The target was the DUF3247 domain-containing protein from Xanthomonadaceae.

Target sequence: MSRNADHVYSAPADIARLEARIASLRDDARVELSLHDGRVLRGVVAALPSLQSFYGPGDVEGLNGVLRLEEPLGGDASRVHDLWLDEIDAIRPLTALELQRPA

Starting minibinder sequence: MSEERIRRLADYLVELLRENRRLKIFIFPERELRLNERALEEIRRRPGSILRDFDYYFERDRESGYYILIIERR

Here is the predicted structure of the unmutated complex.
């Protein structure tokens, strides 16, 4: 059975915003993600999102997407984050040095 | 309806594959697996199919519950 999303979107303006976020992402890109809940994450895009159909609250069907961000923790250790496209407020590209060193 | 969704997904995947030559992981909910399989078949049927140079398979990601479509260049 499909996993329900916390939010889904169907309005053209919302879809355009999600598409713009997808367009800002590149495979293996180093990025800083600022989330709407105030979290800031840094990592490498390990899986690109695509707009897909999910069921949301009340089993209403709409669009969202999931990306996978791999956060380095030091040495060879890393943490995986699976993030909904609508959680993302801003995306900032990083250099390799920025990702290797604390902000 | 269903056919239009297949075509749009196929077009999107082709654009991604034009810019990416390495392993790509796309996370999809389980109910989208059949739509994705049909989109990949649609791409394969196109003249000069970009998919001729790629292998693909679906993996279930046990932690998230999503399926991951993996497409990689041969």
């Amino acid at each position: 059975m499909s996993r329900n999303a916390d939010h889904v979107y169907s309005a053209p303006a919302d879809i355009a915003r999600l598409e713009a976020r997808i367009a800002s992402l590149r495979d293996d890109a180093r990025v800083e993600l600022s989330l709407h809940d105030g979290r800031v994450l840094r990592g490498v895009v390990a899986a690109l999102p695509s707009l897909q159909s999910f069921y949301g609250p009340g089993d209403v069907e709409g669009l969202n997407g999931v990306l996978r961000l791999e956060e380095p923790l030091g040495g060879d250790a890393s943490r995986v984050h699976d993030l909904w496209l609508d959680e993302i407020d801003a995306i900032r590209p990083l250099t390799a040095l920025e990702l290797q060193r604390p902000a | 309806m269903s056919e239009e969704r297949i075509r749009r997904l196929a077009d999107y995947l082709v654009e991604l594959l034009r810019e990416n030559r390495r392993l790509k992981i796309f996370i999809f909910p389980e109910r989208e697996l059949r739509l994705n399989e049909r989109a990949l078949e649609e791409i394969r049927r196109r003249p000069g199919s970009i998919l001729r140079d790629f292998d693909y398979y679906f993996e279930r990601d046990r932690e998230s519950g999503y399926y991951i479509l993996i497409i990689e260049r041969r």

All structures described here were computed models of the two proteins together, and every outcome was a prediction drawn from them rather than a measurement.

## Trial 1: Tyr66Trp

Tyr66, in the binder's third strand, lay against target Arg3, Phe54 and Val66. Replacing it with tryptophan gave a much higher predicted affinity, and the variant became the incumbent, the design on which further substitutions were made. Trp66 kept those partners and also reached target Ser2, Asp82 and Trp84, so the larger indole probably covered this patch more fully. Elsewhere, binder Leu16 met target Leu48, and binder Asn36 gained a hydrogen bond to target Gln52.

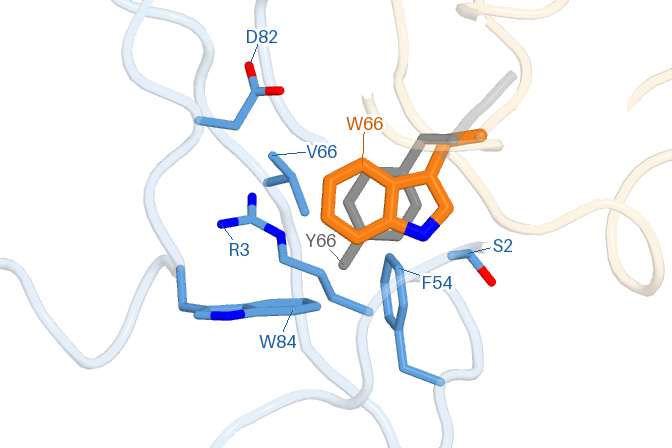
Tyr66Trp, with the old side chain in gray, the new one in orange, and target Ser2, Arg3, Phe54, Val66, Asp82 and Trp84 in blue. In every panel, a dashed line is a polar contact in that particular model; the text goes by what most predictions agree on, which may be fewer bonds.

## Trial 2: Glu32Lys

Glu32Lys reversed a charge in the binder's second helix, where the glutamate touched target Gln52 and Ser53 and hydrogen-bonded to the Ser53 backbone. Predicted affinity was much lower, and the incumbent stayed. The variant could not be placed reliably on the target. One possible reason was that lysine cannot accept a hydrogen bond as a carboxylate does.

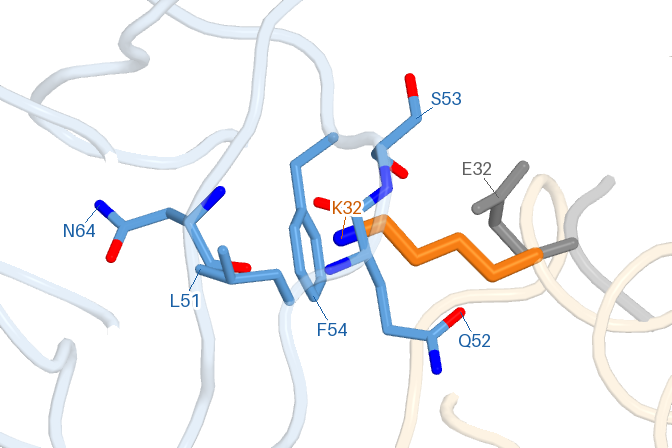
Glu32Lys, laid onto the earlier design's pose beside target Gln52, Ser53 and Phe54.

## Trial 3: Pro29Gln and Arg60Phe

Binder Pro29, a loop residue resting on target Phe54, became glutamine, while Arg60, which grazed target Met1 from the second strand, became phenylalanine. The pair lowered predicted affinity and was dropped. Gln29 hydrogen-bonded to the backbone of target Ser53, and Phe60 found no lasting partner. Contacts also shifted along the binder's first strand, where Ile25 and Ile27 left target Ala47. Losing the fit of proline against an aromatic ring may have contributed, but neither substitution was tested alone.

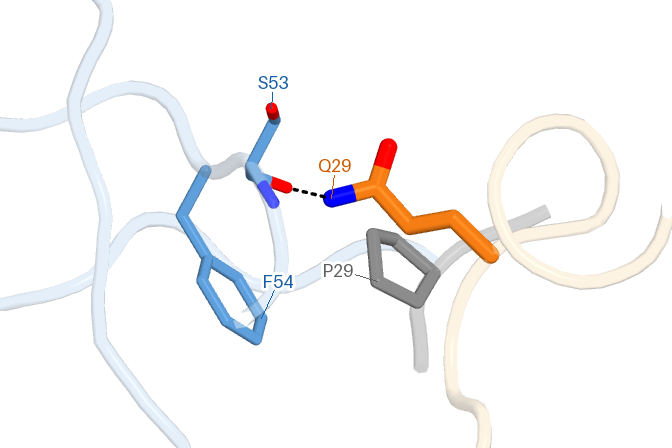
Pro29Gln with target Ser53 and Phe54.

## Trial 4: Phe26Met and Pro29Ile

In the binder's first strand, Phe26, which touched target Leu48, was changed to methionine, and Pro29, against target Phe54, to isoleucine. Predicted affinity came out lower, so neither was kept. Met26 reached target Ala47, Val66 and Arg68 and made backbone hydrogen bonds to Leu48 and Gln52. Ile29, however, had no stable contact, and binder Lys24 lost its salt bridge to target Asp27. These losses may have outweighed the gains.

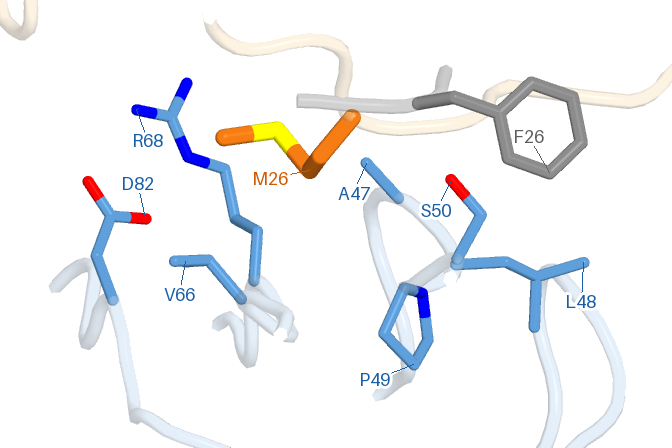
Phe26Met among target Ala47, Leu48, Val66 and Arg68.

## Trial 5: Arg8Ile and Ser64Gly

Arg8Ile altered a residue of the binder's first helix that only brushed target Glu19, and Ser64Gly a loop residue in faint contact with target Met1, Ser2 and Arg3. The variant had a far lower predicted affinity and was set aside. Its position on the target was uncertain, and such light contacts did not explain so large a loss.

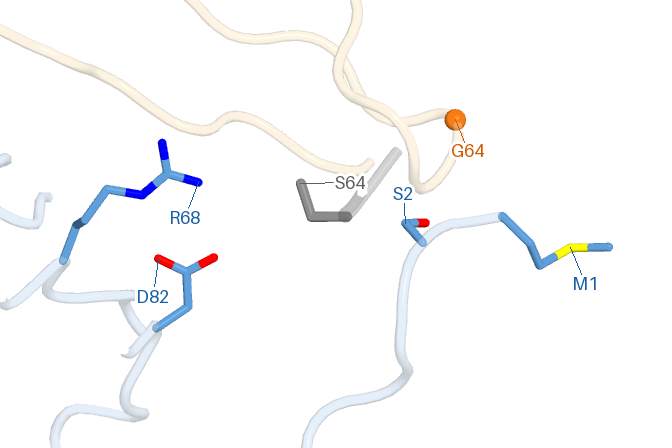
Ser64Gly, superposed on the earlier design's pose near target Met1, Ser2, Arg68 and Asp82.

## Trial 6: Ile25Thr and Ser64Ala

Binder Ile25, in the first strand, lay on target Ala47 and paired its backbone with that of Leu48. It became threonine, while Ser64, near the target's amino terminus, became alanine. Predicted affinity fell far below the incumbent's, and both were discarded. Thr25 preserved the old contacts and Ala64 stayed marginal. Farther off, binder Tyr12 left target Ile22, and binder Arg31 and Glu32 lost hydrogen bonds to target Ser53, suggesting a change in how the whole binder was seated.

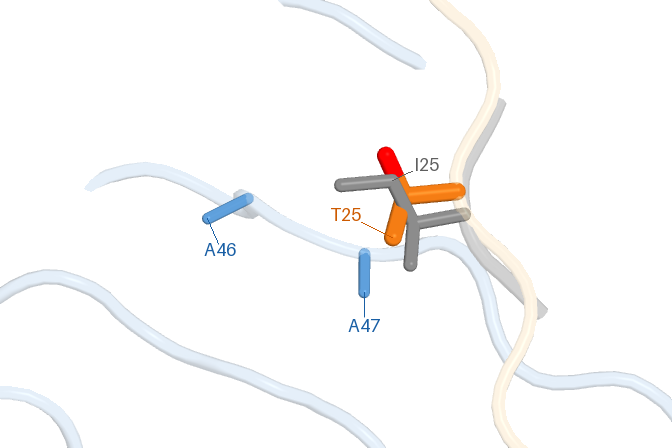
Ile25Thr next to target Ala46 and Ala47.

## Trial 7: Phe28Arg

Arginine replaced Phe28, a residue of the binder's first strand that leaned on target Gln52. With a much lower predicted affinity, the substitution was not retained. No dependable arrangement of the complex emerged. A flexible, charged side chain was probably a poor substitute for the ring, either against the glutamine or within the binder's own fold.

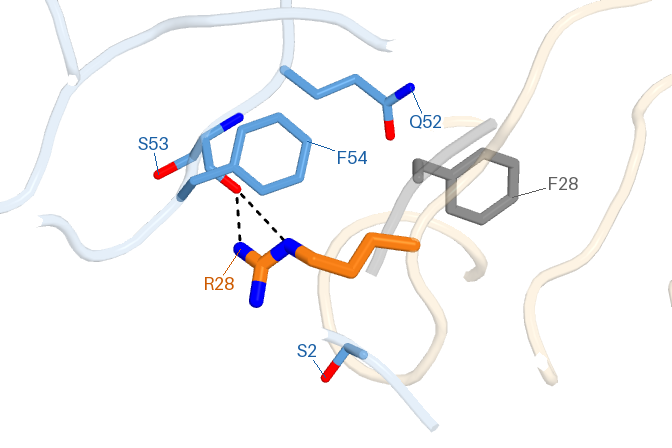
Phe28Arg with target Ser2, Gln52, Ser53 and Phe54.

## Trial 8: Leu16Arg and Asp53Gly

Leu16, which met target Leu48 from the binder's first helix, became arginine, and Asp53, a binder loop residue without a regular target partner, became glycine. Predicted affinity was higher, making this the new incumbent. Arg16 still touched target Leu48 and added hydrogen bonds to the backbone of Ile22 and Ala23, although it approached the like charge of target Arg26. Binder Glu19 formed a salt bridge with Arg26, while binder Lys24 lost its bridge to target Asp27. Arginine plausibly helped by combining a nonpolar stem with a hydrogen-bonding tip, though Gly53, still out of contact, could have acted through the fold.

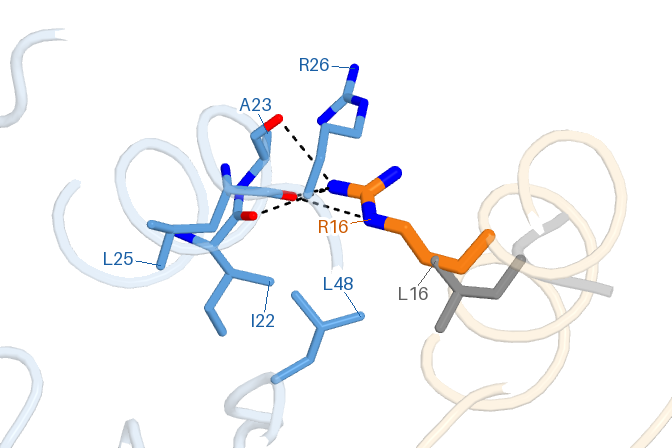
Leu16Arg among target Ile22, Ala23, Leu25, Arg26 and Leu48.

## Trial 9: Leu9Ile and Phe26Ile

Isoleucine replaced both Leu9, which skimmed target Ser50 and Gln52 from the binder's first helix, and binder Phe26. In this incumbent, Phe26 touched target Ala47, Val66, Arg68 and Asp82 and shared backbone hydrogen bonds with Leu48 and Ser50. The result was a much lower predicted affinity, and the incumbent stood. Ile26 lacked those bonds and the Asp82 contact, and binder Arg16 left target Leu48. Weakened strand pairing was a plausible cause, although the two substitutions were not separated.

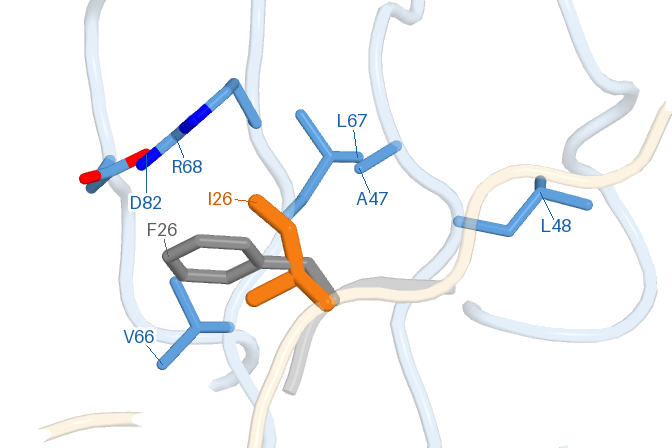
Phe26Ile with target Ala47, Leu48, Val66, Arg68 and Asp82.

## Trial 10: Arg5Tyr and Glu32Lys

Arg5, in the binder's first helix, hovered near target Leu51, Gln52, Ser53 and Leu63. It became tyrosine, and binder Glu32, hydrogen-bonded to the backbone of target Ser53, became lysine. Predicted affinity dropped steeply, and the pair went no further. Tyr5 hydrogen-bonded to target Gln52 and Lys32 formed a salt bridge with target Glu61, but binder Tyr12 and Trp66 lost contact with target Ile22 and Phe54, respectively. The new polar contacts apparently did not repay the lost packing and backbone bond.

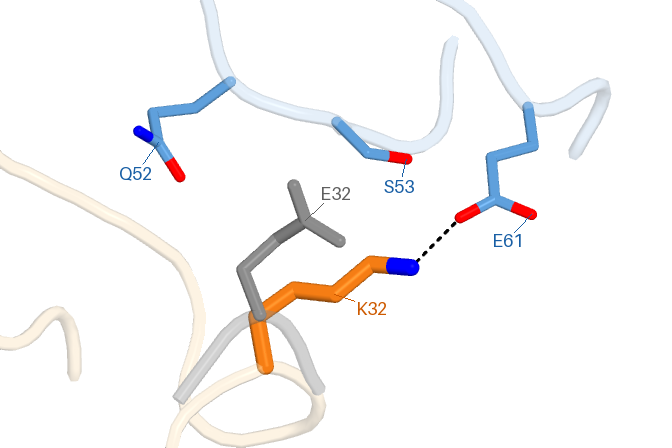
Glu32Lys with target Gln52, Ser53 and Glu61.

## Trial 11: Glu19Arg and Phe26Pro

Glu19Arg reversed the charge of the binder's first-helix partner for target Arg26. Phe26Pro replaced the binder residue that paired with the backbone of target Leu48 and Ser50 and covered the patch around Val66. Together they gave a far lower predicted affinity and were rejected. The modelled placement was unreliable. Proline has no backbone amide hydrogen and may have broken the strand pairing, but this trial alone could not apportion the loss.

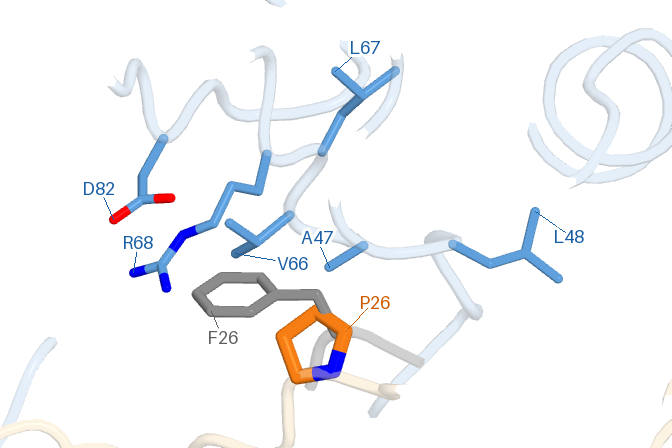
Phe26Pro near target Ala47, Leu48, Val66 and Arg68.

## Trial 12: Leu9Met and Lys24Tyr

Binder Leu9, at the fringe of target Ser50 and Gln52, became methionine. Lys24, which touched target Ala47 and paired with the Leu48 backbone from the binder's first strand, became tyrosine. Affinity was predicted to be much lower, leaving the incumbent in place. Without a trustworthy model of this complex, the cause remained open.

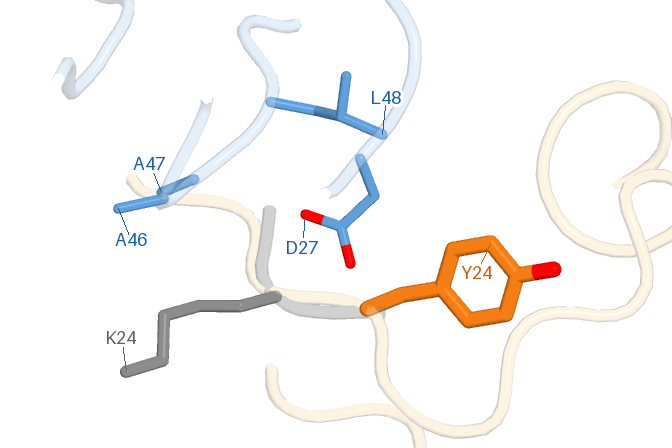
Lys24Tyr, laid onto the earlier design's pose beside target Asp27, Ala46, Ala47 and Leu48.

## Trial 13: Ile27His and Arg31Ser

Histidine replaced Ile27 of the binder's first strand, then in light contact with target Gln52, Phe54 and Val66. Serine replaced Arg31 of the second helix, which hydrogen-bonded to target Ser53, lay along Tyr55 and formed a salt bridge with Glu61. Predicted affinity was far lower, and neither was adopted. The new contacts could not be established, but serine was probably too short to fill the arginine's roles, and it lacked the charge. A more polar residue at position 27 may have added to the cost.

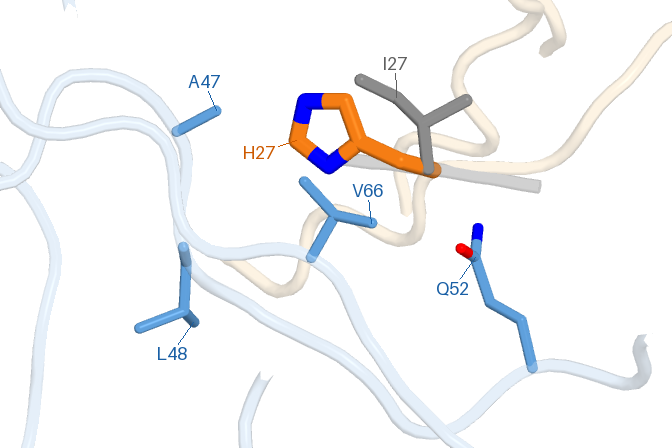
Ile27His with target Ala47, Leu48, Gln52 and Val66.

## Trial 14: Glu19Arg and Ala39Val

Binder Glu19, salt-bridged to target Arg26, became arginine, this time alongside Ala39Val at a second-helix position with no consistent target contact. The pair raised predicted affinity and was carried forward as the incumbent. Arg19 formed a salt bridge with target Asp27, as did binder Arg16, which no longer crowded target Arg26. Binder Asn20 also hydrogen-bonded to Asp27, while Val39 remained out of contact. This regrouping around an acidic residue was the likely benefit, though valine's share was unknown. The result also pointed to proline as the main liability in trial 11.

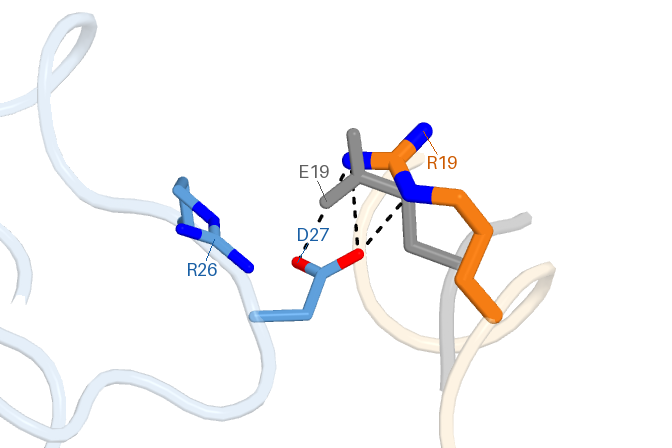
Glu19Arg with target Arg26 and Asp27.

## Trial 15: Arg8Thr and Arg31Val

Binder Arg8, now salt-bridged to target Glu19, became threonine. Binder Arg31, which spanned target Ser53, Phe54, Tyr55 and Glu61 with packing, hydrogen bonds and a salt bridge, became valine. A much lower predicted affinity followed, and the incumbent was retained. The variant had no well-defined position on the target. Neither short, neutral residue could form a salt bridge, which probably mattered, but their separate costs were unknown.

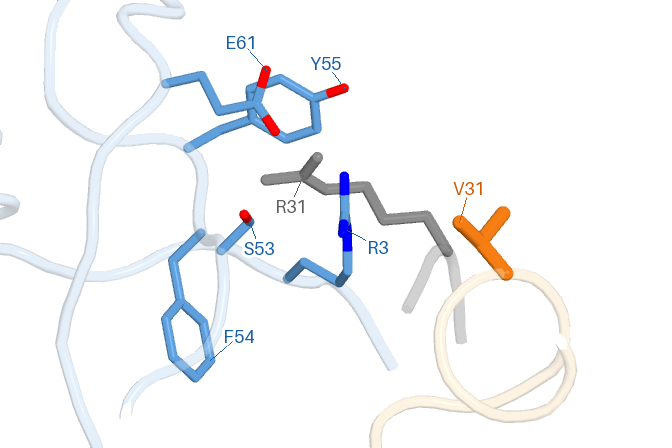
Arg31Val with target Arg3, Ser53, Phe54, Tyr55 and Glu61.

## Trial 16: Arg5Gln

Glutamine replaced binder Arg5, which was still only loosely associated with target Leu51, Gln52, Ser53 and Leu63. Predicted affinity was lower, so the arginine stayed. Gln5 kept just a glancing contact with target Leu63, and binder Arg31 lost its hydrogen bond to the backbone of target Phe54. Arg5 may therefore have supported the interface indirectly.

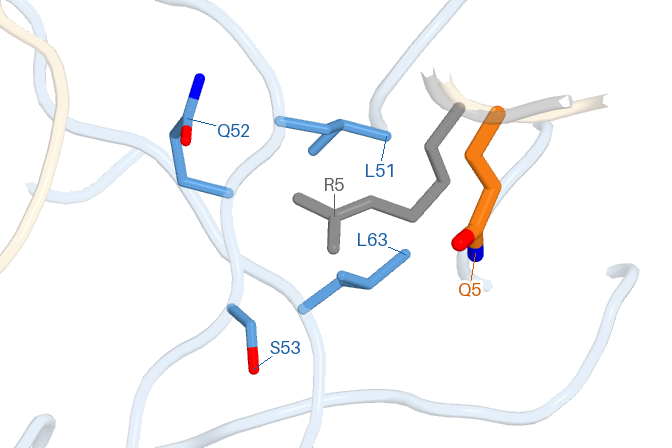
Arg5Gln near target Leu51, Gln52, Ser53 and Leu63.

## Trial 17: Ile27Arg and Pro29Lys

Binder Ile27, now seated against target Ala47, Val66 and Arg68, became arginine, and binder Pro29, on target Phe54, became lysine. The variant was far lower in predicted affinity and was abandoned. Its contacts could not be modelled with assurance. Placing two positive charges against largely nonpolar surface, one of them beside target Arg68, was probably unfavorable.

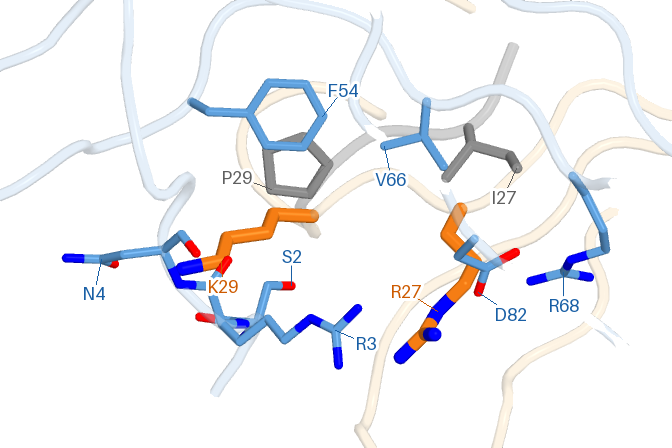
Ile27Arg and Pro29Lys, superposed on the earlier design's pose near target Arg3, Phe54, Val66, Arg68 and Asp82.

## Trial 18: Arg5Ala

Arg5Ala trimmed the binder side chain bordering target Leu51, Gln52, Ser53 and Leu63 to a methyl group. Predicted affinity was much lower, and the incumbent held. Ala5 made no persistent contact with the target, but so small a change in contacts did not account for the outcome. Since glutamine had also fallen short, arginine's length or charge may have mattered.

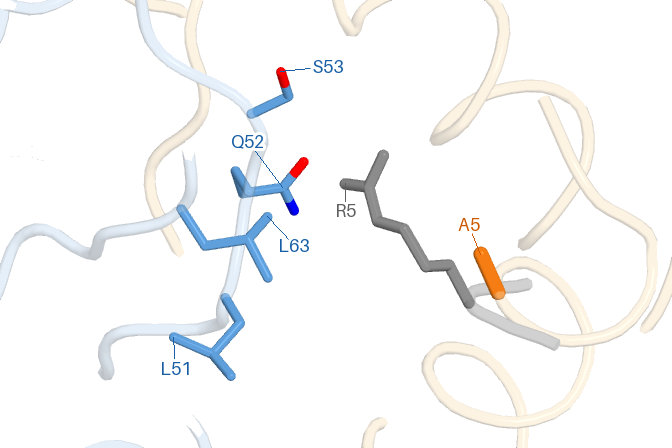
Arg5Ala near target Leu51, Gln52, Ser53 and Leu63.

## Trial 19: Asn36Tyr and Trp66Tyr

Tyrosine replaced Asn36, which hydrogen-bonded to target Gln52 from the binder's second helix, and binder Trp66, which covered target Ser2, Arg3, Phe54, Val66, Asp82 and Trp84 and bonded to the Arg3 backbone. Predicted affinity fell sharply, and neither substitution was kept. No reliable placement was found. The loss agreed with the advantage of tryptophan in trial 1, although a bulky ring at position 36 could also have contributed.

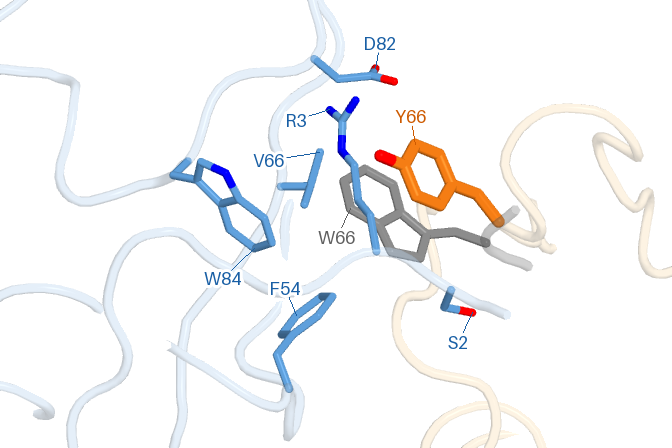
Trp66Tyr, laid onto the earlier design's pose among target Ser2, Arg3, Phe54, Val66, Asp82 and Trp84.

## The resulting design

The best design was the incumbent from trial 14, which carried Leu16Arg, Glu19Arg, Ala39Val, Asp53Gly and Tyr66Trp. Its predicted affinity was much higher than that of the starting design, and its interface was modelled with confidence.

Final sequence: MSEERIRRLADYLVERLRRNRRLKIFIFPERELRLNERVLEEIRRRPGSILRGFDYYFERDRESGWYILIIERR

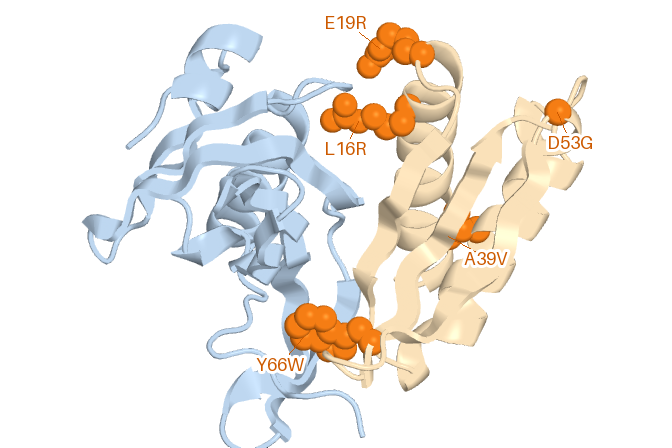
The whole final complex, with the target in pale blue, the binder in pale orange, and the side chains that differ from the start as orange spheres.

The predictions favored a binder whose first strand paired with the backbone of target Leu48 through positions 24 and 26. Nonpolar side chains suited this stretch and the loop after it: Ile25 and Phe26, then Ile27 against target Ala47 and Val66, Phe28 against target Gln52, and Pro29 against target Phe54. At binder position 66 they favored tryptophan, reaching from target Arg3 to Trp84, in the only gain traced to a single substitution.

Around this core, the predictions favored long, complementary polar side chains. Binder Arg16 and Arg19, assisted by Asn20, engaged target Asp27, while binder Arg8 met target Glu19 and binder Tyr12 rested on target Ile22. In the second helix, Arg31 reached target Glu61 and Glu32 lay beside target Ser53. Arginine was also preferred at binder position 5, despite its sparse contacts.

The predictions argued against lysine at binder position 32, arginine at 28 and shorter residues at 5. On the less direct evidence of paired substitutions, they also argued against replacing Pro29, shortening Arg31, or putting proline or polar side chains into positions 25 to 27. A new hydrogen bond or salt bridge did not by itself ensure higher predicted affinity, and the favored designs added such contacts while preserving the strand pairing and the packing around it.